A nanobody against an algal chalcone isomerase domain

The surface this nanobody covers is made of strands, loops and a neighbouring helix, with exposed hydrophobic side chains lying among charged ones. It belongs to a chalcone isomerase domain-containing protein from Chlamydomonadales. All structures and binding effects described here come from computer modelling, with nothing measured in the lab.

The target: MQQQGEPYRCLGAATRSKTIVFVSVKVYSVAAYVEADKAAKELGVRQRGGFFSDDADYTTAILDGAFNKVIALRLVRDVTGEQFAEAINKSLLPRMQLAGDTASLDTFNNYFNSKSLVTGSEVVLLWNHHAGELEVLVTPPVTAPQEYGQAKPEIRISSLALCRGLFELFLGEKPVVPEARTEWIKGAKTLLESENVKRGKL

The starting nanobody, numbered sequentially along its chain: QVQLVESGGGLVQAGGSLRLSCAASGSIANAIFLGWYRQAPGKQRELVAAIFDGGRTKYADSVKGRFTLSRDNAKNTVYLQMNSLKPEDTAVYYCNVFTMTDYWGQGTQVTVSS

Co-folded model of the target and the binder:
């Protein structure tokens, strides 16, 4: 499903690092994107409704908002698709078992089992809000990330539980990359400020 | 799913030797970090020895010259050779491997008697 002409806004990016006794090793970089106009309006409605008491309310707005959202992970070393999927599966399997939908996680894992993820590749995870679908694309190093909504996915997986589970790994209360979540909250606030200025001109 | 199983622990007299093994159920060849931690009762877990991506090794000062870390990628196994053991080496020893996420073994007890 392509959304021709719909711009996505980058909310920010950060690097996941592993620190071991003063040695810090990069694992991947991660960025989040949202449909800019729809997300800005949703944030404005939530602000006027009094839903922003603290920073966590912004990540709730992103997770619950009626707009498409993207998590893009750029690899900084060669990994197998199996290693990537296993890292995700380890975190999601209990949640998918509780939801009664391990089949969707199996589909996700099977897609990656045949992949070899070279340095600079991106794993693009698009949550299509209206369809309740996860769209997955693995690309060689990209130069134009605002085109994510126009790229054709390699698979689509119909599972709200998988979509929410995956995105909560990054936006939830125990984020895999806390620095990324902080940057995305800042990005959401900036997007809201732009909407407030636009609305004030009317 | 990678599982790590430690073996080789036990009771040994001071001055003795032990060799710990950590067998992985999957490939460890491209791991960013392979190593051993230990935790004595009432103390915080500490790094003992590590191999980083690129082959660089690091040892805790308290074990330098006595412990040797090695790996066998064909067998997906990490080893810790522990020589000249002291009572203060008494701890539970944990294998740790990091690829895209952390994997930990259940630990093996090493007890050094005087």
């Amino acid at each position: 499903m392509q959304q021709q002409g719909e711009p996505y806004r980058c909310l920010g990016a950060a690097t996941r690092s592993k620190t071991i006794v003063f040695v810090s090793v990069k694992v991947y970089s991660v960025a989040a994107y949202v449909e800019a106009d729809k997300a800005a309006k949703e944030l404005g409605v939530r602000q006027r409704g009094g839903f922003f008491s603290d920073d966590a309310d912004y990540t709730t707005a992103i997770l619950d908002g009626a707009f498409n959202k993207v998590i893009a992970l750029r690899l900084v070393r060669d990994v197998t698709g199996e290693q990537f999927a296993e890292a995700i599966n380890k975190s999601l399997l209990p949640r998918m078992q509780l939801a009664g939908d391990t089949a969707s996680l199996d589909t996700f894992n099977n897609y990656f089992n045949s992949k070899s993820l070279v340095t600079g590749s991106e794993v693009v995870l698009l949550w299509n809000h209206h369809a309740g679908e996860l769209e997955v694309l693995v690309t060689p190093p990209v130069t134009a990330p605002q085109e994510y909504g126009q790229a054709k996915p390699e698979i689509r997986i119909s599972s709200l539980a998988l979509c929410r589970g995956l995105f909560e790994l990054f936006l939830g209360e125990k984020p895999v990359v806390p620095e990324a979540r902080t940057e995305w909250i800042k990005g959401a606030k900036t997007l809201l400020e732009s909407e407030n200025v636009k609305r004030g001109k009317l | 799913q990678v599982q790590l199983v430690e073996s080789g622990g036990g009771l040994v007299q001071a001055g003795g030797s032990l060799r710990l093994s950590c067998a992985a159920s999957g490939s460890i060849a491209n791991a960013i970090f392979l190593g051993w931690y230990r935790q004595a009762p009432g103390k915080q877990r500490e790094l003992v020895a590590a191999i980083f991506d690129g082959g660089r090794t690091k040892y805790a000062d308290s074990v330098k010259g006595r412990f040797t870390l090695s790996r066998d990628n064909a067998k997906n196994t990490v080893y810790l050779q522990m020589n000249s053991l002291k009572p203060e080496d008494t701890a539970v020893y944990y294998c740790n491997v990091f690829t895209m996420t952390d994997y930990w073994g259940q630990g093996t007890q090493v007890t050094v008697s005087s």

At the start, the binder's CDR1 and CDR2 loops cover the target's Ile20, Val23, Val25 and Arg77. CDR3 runs from the target's Arg16 and Lys18 to the helix carrying Gln83 and Lys90. Each candidate mutates the reference, meaning the best design so far, and is compared with it.

The first candidate pairs Leu34Val with Phe52Ile. Leu34 has no steady contact with the target, while Phe52, in CDR2, rests on its Ile20 and Val23. The pair is predicted to improve binding and becomes the reference. Ile52 keeps the Val23 contact, and Val34 still makes none. A compact hydrophobic side chain may suit this patch, though an indirect effect of Val34 could also contribute.

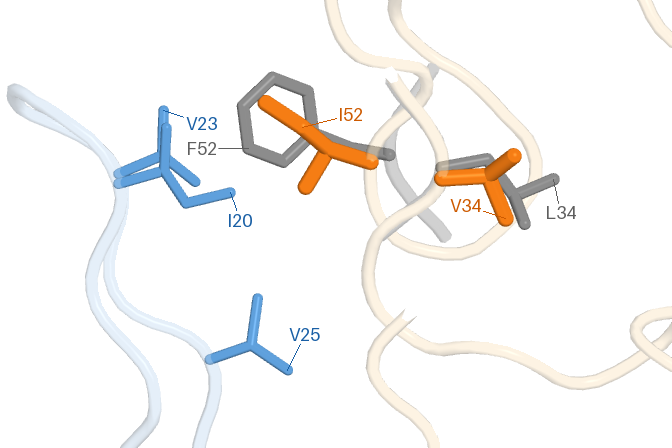
Phe52Ile and Leu34Val near the target's Ile20, Val23 and Val25, with old side chains in gray, new ones in orange and target residues in blue. Here and below, any dashes link polar atoms that lie close in one sampled model; the text goes by what most predictions agree on, which may be fewer bonds.

Next come Phe33His and Ile52Asp. Phe33 lies against the target's Lys18, Ile20 and Val25, and Ile52 against its Val23. This candidate comes out far behind in the prediction. His33 retains only Ile20, Asp52 just grazes that residue, and the binder's Leu47 loses its contact there. A carboxylate is costly to shield from water, so it probably suits this greasy patch poorly.

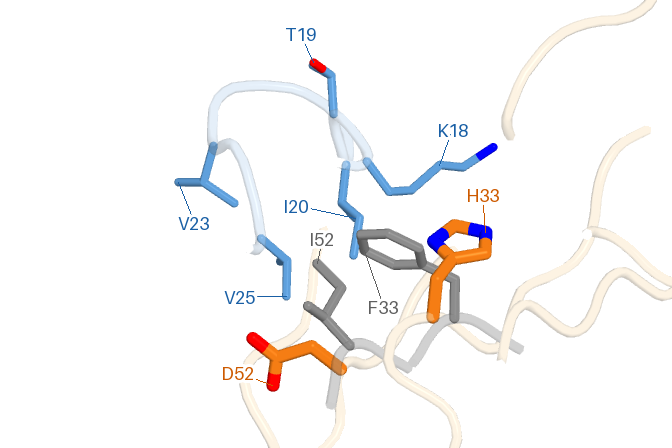
Phe33His and Ile52Asp beside the target's Lys18, Ile20, Val23 and Val25.

Phe33Ser is then tried with Phe98Tyr and Thr99Ile in CDR3. Phe33 has the contacts just described, Phe98 leans on the target's Lys18 and Val27, and Thr99 only brushes its Gln83. The trio comes out ahead in the prediction, and all three are carried into the new reference. Tyr98 stays on Lys18 and hydrogen-bonds to the target's Arg16, Ile99 settles against Gln83, and Ser33 touches only Ile20. The binder's Ile52 also reaches Ile20, and its Asn30 bonds to the backbone of the target's Asp78. The added hydroxyl and fuller packing are plausible gains, but no mutation can be credited alone.

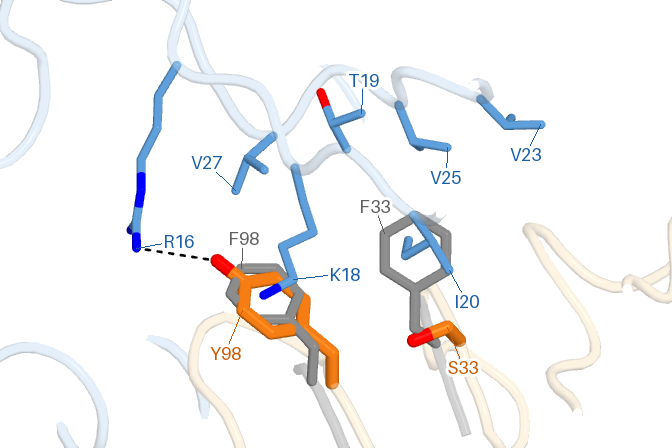
Phe98Tyr and Phe33Ser with the target's Arg16, Lys18, Ile20, Val25 and Val27.

Ile32Asn and Ser33Leu alter neighbours in CDR1, where Ile32 sits on the target's Val25 and Arg77 and Ser33 on its Ile20. Together they are predicted to impair binding sharply. Both keep those partners, and Asn32 adds a hydrogen bond to the backbone of the target's Lys26, but the binder's Met100 loses contact with Gln83. The new bond may not repay putting a polar amide against a valine.

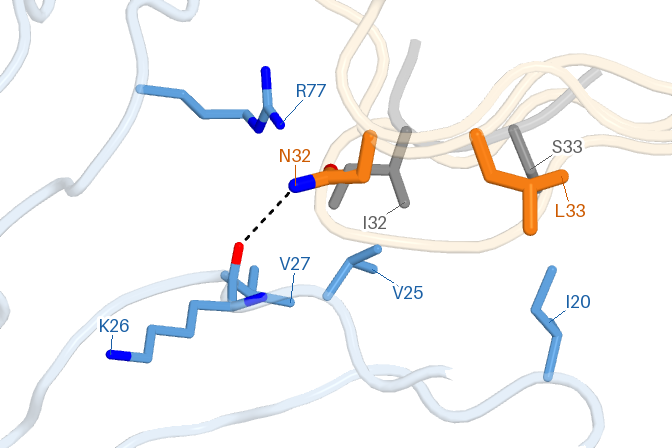
Ile32Asn and Ser33Leu near the target's Ile20, Val25, Lys26 and Arg77.

Another candidate combines Ala31Gly, Ser33Asn and Asp102Glu. Ala31 grazes the target's Arg77 and Ser33 touches its Ile20, while Asp102 forms a salt bridge with its Lys18 and a backbone hydrogen bond to its Lys90. The combination is predicted to diminish binding. The CDR1 substitutes keep their contacts, but Glu102 loses the salt bridge, and the binder's Met100 loses its backbone hydrogen bond to Arg16. Glutamate has the same charge, so its extra length may misplace the carboxylate.

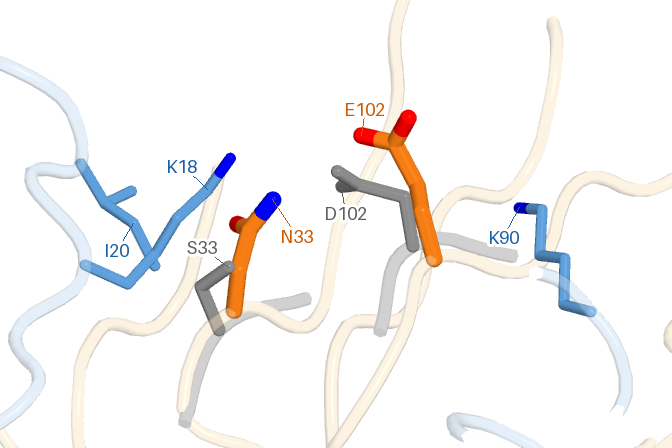
Asp102Glu and Ser33Asn with the target's Lys18, Ile20 and Lys90.

Ser33Asn appears again, with Tyr98Arg and Tyr103His. On the target, Ser33 meets Ile20, Tyr98 engages Arg16 and Lys18, and Tyr103 hydrogen-bonds to Glu86. The prediction puts this candidate far behind. The model cannot place it reliably, so there are no contacts to interpret, although repulsion between Arg98 and the target's two basic residues is a reasonable suspicion.

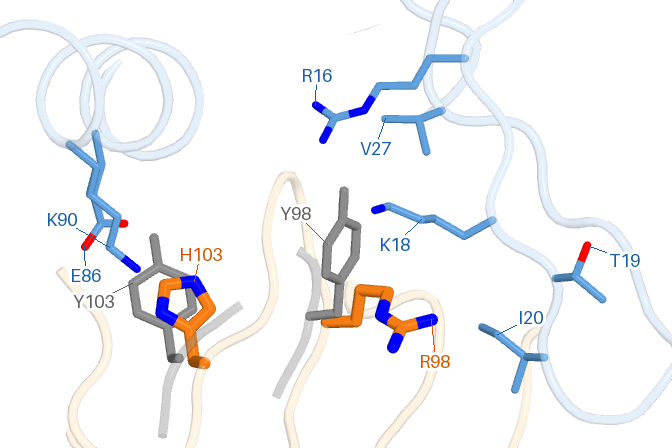
Tyr98Arg and Tyr103His with the target's Arg16, Lys18, Glu86 and Lys90.

Tyr98Leu, Ile99Val and Asp102Ser all fall in CDR3, replacing residues that hold the target's Arg16 and Lys18, its Gln83, and its Lys18 and Lys90, respectively. They are predicted to diminish binding greatly. Leu98 lies on Lys18 and Ile20, Val99 stays on Gln83, and Ser102 keeps the backbone bond to Lys90. The salt bridge is gone, however, as are the bonds from binder positions 98 and 100 to Arg16. Losing these polar anchors is the likely cost.

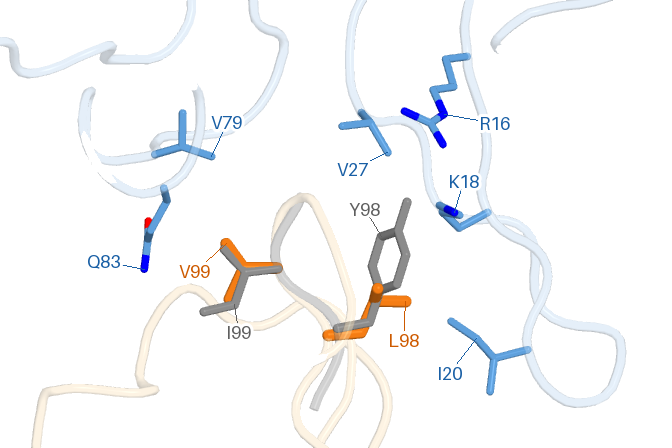
Tyr98Leu and Ile99Val near the target's Arg16, Lys18, Ile20 and Gln83.

Asn30Phe and Tyr98Asp replace two hydrogen-bonding side chains: Asn30 bonds to the target's Gln83 and Asp78 backbone, and Tyr98 to its Arg16. A large drop in binding is predicted. Phe30 trades its predecessor's bonds for packing on the target's Asp78 and Val79 and a backbone bond to Arg77. Asp98 forms a salt bridge with Lys18, but the binder's Asp102 loses its own, and Met100 lets go of Arg16. The new acid seems merely to take over an existing partner.

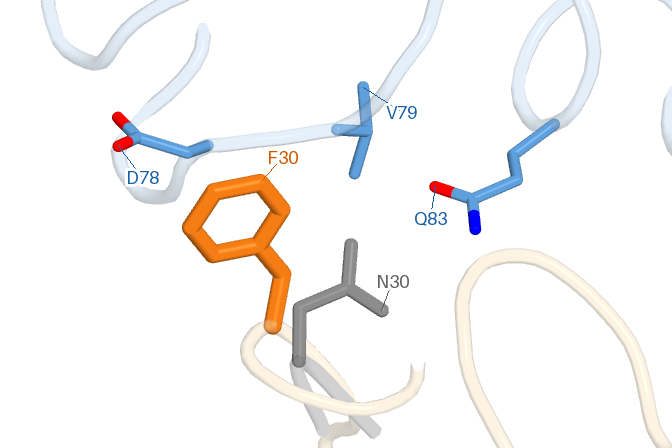
Asn30Phe beside the target's Asp78, Val79 and Gln83.

With Tyr98Glu and Ile99Thr, the side chains in question are those facing the target's Arg16 and Lys18, and its Gln83. The pair comes out far behind in the prediction. Thr99 still meets Gln83 and Glu98 bridges to Lys18, again as Asp102's bridge and Met100's bond to Arg16 disappear. The binder's Asn30 also loses its bond to Asp78. Two acids apparently compete for one lysine.

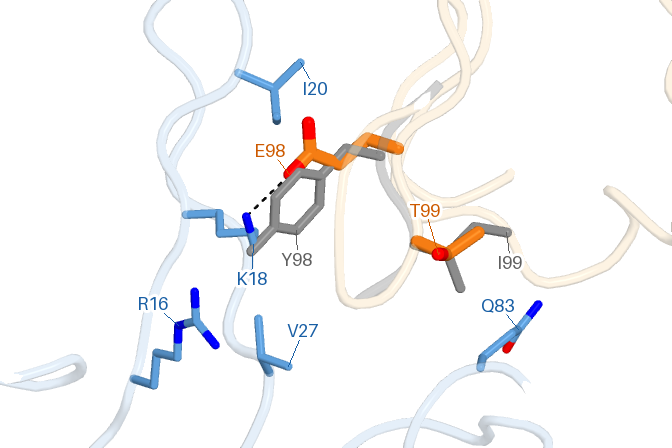
Tyr98Glu and Ile99Thr with the target's Arg16, Lys18, Ile20 and Gln83.

In CDR2, Ala50Asp joins Ile52Phe. Ala50 makes glancing contact with the target's Ile20, and Ile52 covers its Ile20 and Val23. These mutations are predicted to impair binding. Each keeps the same partners, though the binder's Ser33 slips off Ile20. The contacts explain little; either a charge beside isoleucine or the restored ring could be responsible.

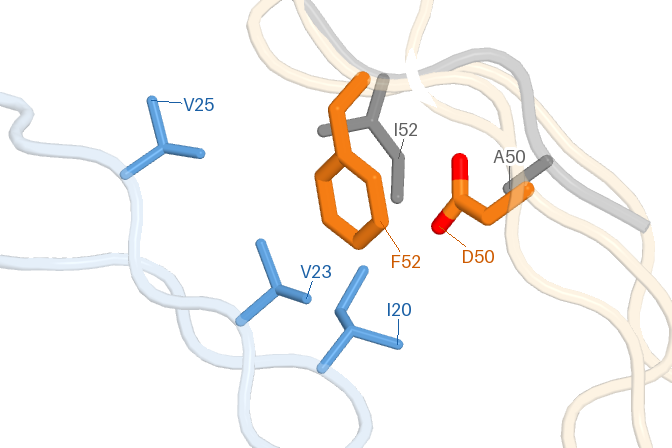
Ile52Phe and Ala50Asp near the target's Ile20, Val23 and Val25.

Ile32Leu, Asp53Glu and Tyr98Glu span all three loops. Ile32 and Asp53 both contact the target's Val25 and Arg77, with Asp53 salt-bridging the arginine, while Tyr98 holds its Arg16 and Lys18. Binding is predicted to diminish steeply. Leu32 adds contact with Ile20, and Glu53 keeps the bridge but leaves Val25. Glu98 again pairs with Lys18 as the Asp102 bridge and both Arg16 bonds vanish, making it the leading suspect.

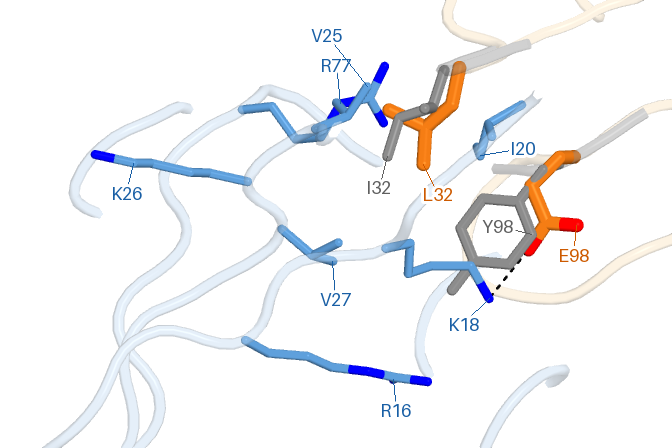
Ile32Leu and Tyr98Glu with the target's Arg16, Lys18, Ile20, Val25 and Arg77.

Ala50Ile is combined with Asp53Glu. Ala50 only skims the target's Ile20, and Asp53 touches its Val25 and bridges to its Arg77. Predicted binding is essentially unchanged, and the reference stays. Glu53 preserves both contacts, while Ile50 gains packing on Ile20 and the binder's Ser33 loses it. That may be an even exchange, and Arg77 appears to accept either acid.

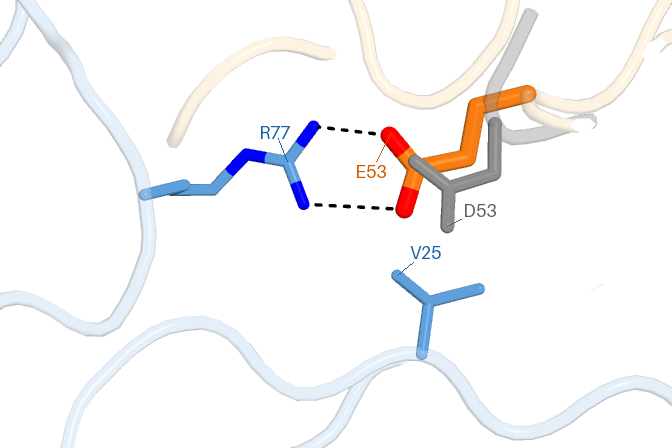
Asp53Glu beside the target's Val25 and Arg77.

Ile32Tyr and Ile52Phe introduce two rings, alongside Arg56Lys. Ile32 rests on the target's Val25 and Arg77, Ile52 covers its Ile20 and Val23, and Arg56 grazes Val23. The candidate comes out behind in the prediction. Tyr32 adds packing and a backbone-directed hydrogen bond at the target's Lys26, Phe52 reaches its Val21, and Lys56 has no steady contact. Meanwhile the binder's Tyr98 loses its bond to Arg16, suggesting that the extra bulk shifts the fit elsewhere.

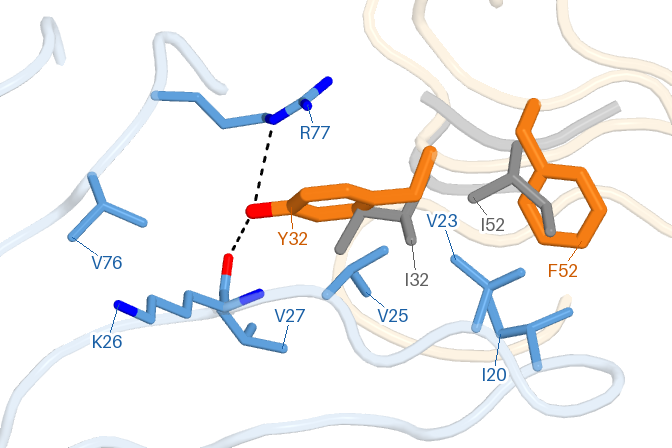
Ile32Tyr and Ile52Phe near the target's Ile20, Val23, Val25, Lys26 and Arg77.

Tyr98Gln and Met100Phe change the two residues bonded to the target's Arg16. Tyr98 also lies on its Lys18, and Met100 nestles among its Val27, Tyr28, Val79, Gln83 and Phe84. The change is predicted to impair binding severely. Phe100 keeps those neighbours and adds the target's Ala87, and Gln98 touches Lys18 and Ile20, but neither bonds to Arg16. A rigid ring may fit less well than flexible methionine, though the loss of Tyr98 could suffice.

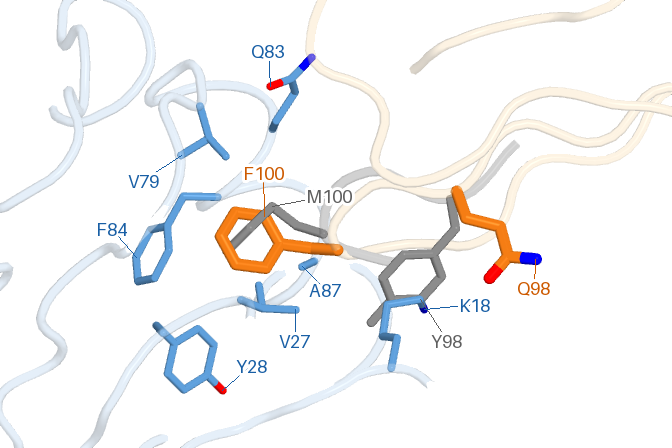
Met100Phe and Tyr98Gln with the target's Lys18, Val27, Tyr28, Val79, Gln83, Phe84 and Ala87.

Ile32Val, Ser33Arg and Thr101Val replace residues that sit, respectively, on the target's Val25 and Arg77, its Ile20, and its Ala87 and Lys90. In the prediction, this set falls far behind. Those contacts survive, but Arg33 brings a positive charge close to the target's Lys18. Both Arg16 bonds are lost, as is the contact of the binder's Ile52 with Val23. Charge repulsion plausibly unsettles the interface.

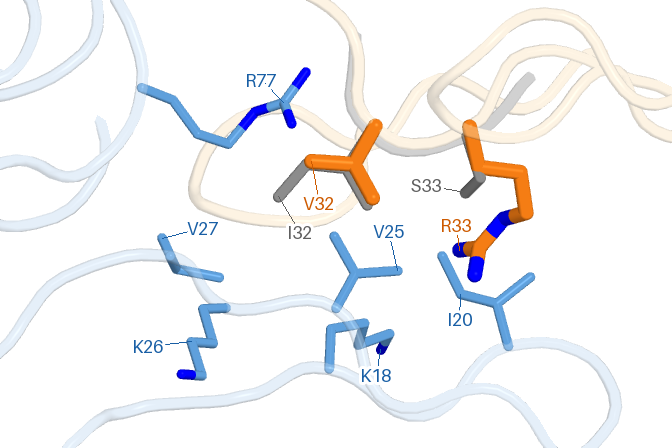
Ile32Val and Ser33Arg near the target's Lys18, Ile20, Val25 and Arg77.

Tyr98Ile and Ile99Ser revisit the residues holding the target's Arg16, Lys18 and Gln83. They are predicted to diminish binding substantially. Ile98 lies on Lys18 and Ile20 with no hydroxyl to offer Arg16, Ser99 only brushes Lys18 and Gln83, and Met100's backbone bond is lost. Weaker anchoring and thinner packing probably both contribute.

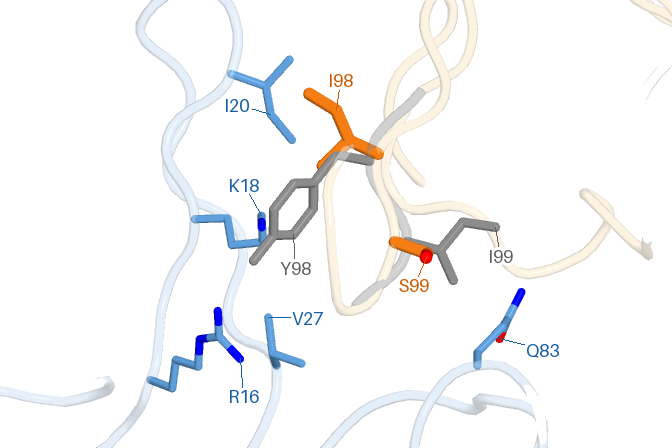
Tyr98Ile and Ile99Ser with the target's Arg16, Lys18, Ile20 and Gln83.

Ile32Tyr and Ile52Phe return with Thr101Val. The two isoleucines cover the target's Ile20, Val23, Val25 and Arg77, and Thr101 meets its Ala87 and Lys90. This candidate lands far behind in the prediction. Phe52 and Val101 keep their partners, and Tyr32 spreads onto the target's Lys26 and Val27, bonding to the Val27 backbone. Yet the binder's Ser33 leaves Ile20, and both Tyr98 and Met100 release Arg16. Again, added contact in CDR1 seems to cost anchoring in CDR3.

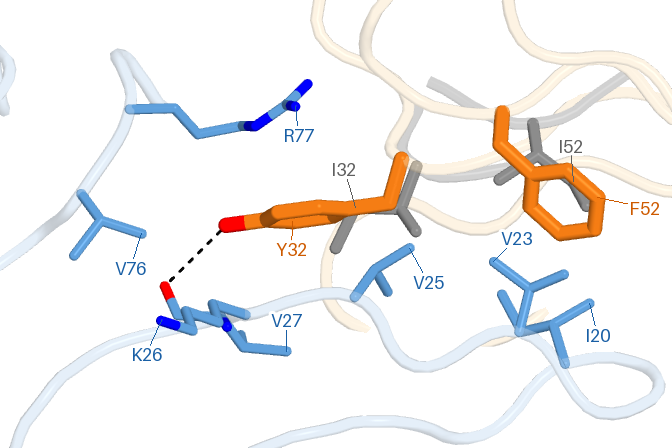
Ile32Tyr and Ile52Phe beside the target's Ile20, Val23, Val25, Val27 and Arg77.

The best design overall is therefore the third candidate, carrying Phe33Ser, Leu34Val, Phe52Ile, Phe98Tyr and Thr99Ile. It comes out far ahead of the start in the prediction, with a confidently modelled interface.

Its sequence: QVQLVESGGGLVQAGGSLRLSCAASGSIANAISVGWYRQAPGKQRELVAAIIDGGRTKYADSVKGRFTLSRDNAKNTVYLQMNSLKPEDTAVYYCNVYIMTDYWGQGTQVTVSS

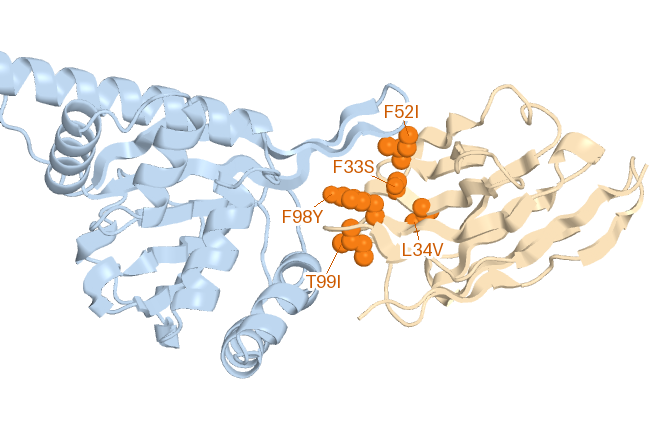
The final complex, with the target in pale blue, the binder in pale orange and side chains that differ from the start as orange spheres.

Since the mutations came in groups, the preferences at single positions are inferences. The predictions favor a CDR3 with Tyr98 lying on the target's Lys18 and bonding to its Arg16, and Asp102 as the sole acid paired with that lysine. Between them, the binder's Ile99 covers the target's Gln83, Met100 fills the largely hydrophobic site around its Val27, Tyr28, Val79 and Phe84, and Thr101 meets its helix. Every candidate that replaces Tyr98 or loses Met100's backbone bond to Arg16 falls behind.

Elsewhere, the predictions favor isoleucines at binder positions 32 and 52 against the target's Ile20, Val23 and Val25, with a small serine at 33. They also favor a hydrogen-bonding Asn30 and either acid at 53 facing the target's Arg77. They disfavor extra positive charge near the target's Arg16 and Lys18, acids on its hydrophobic patch, and bulky rings that gain local contact while the bonds to Arg16 give way.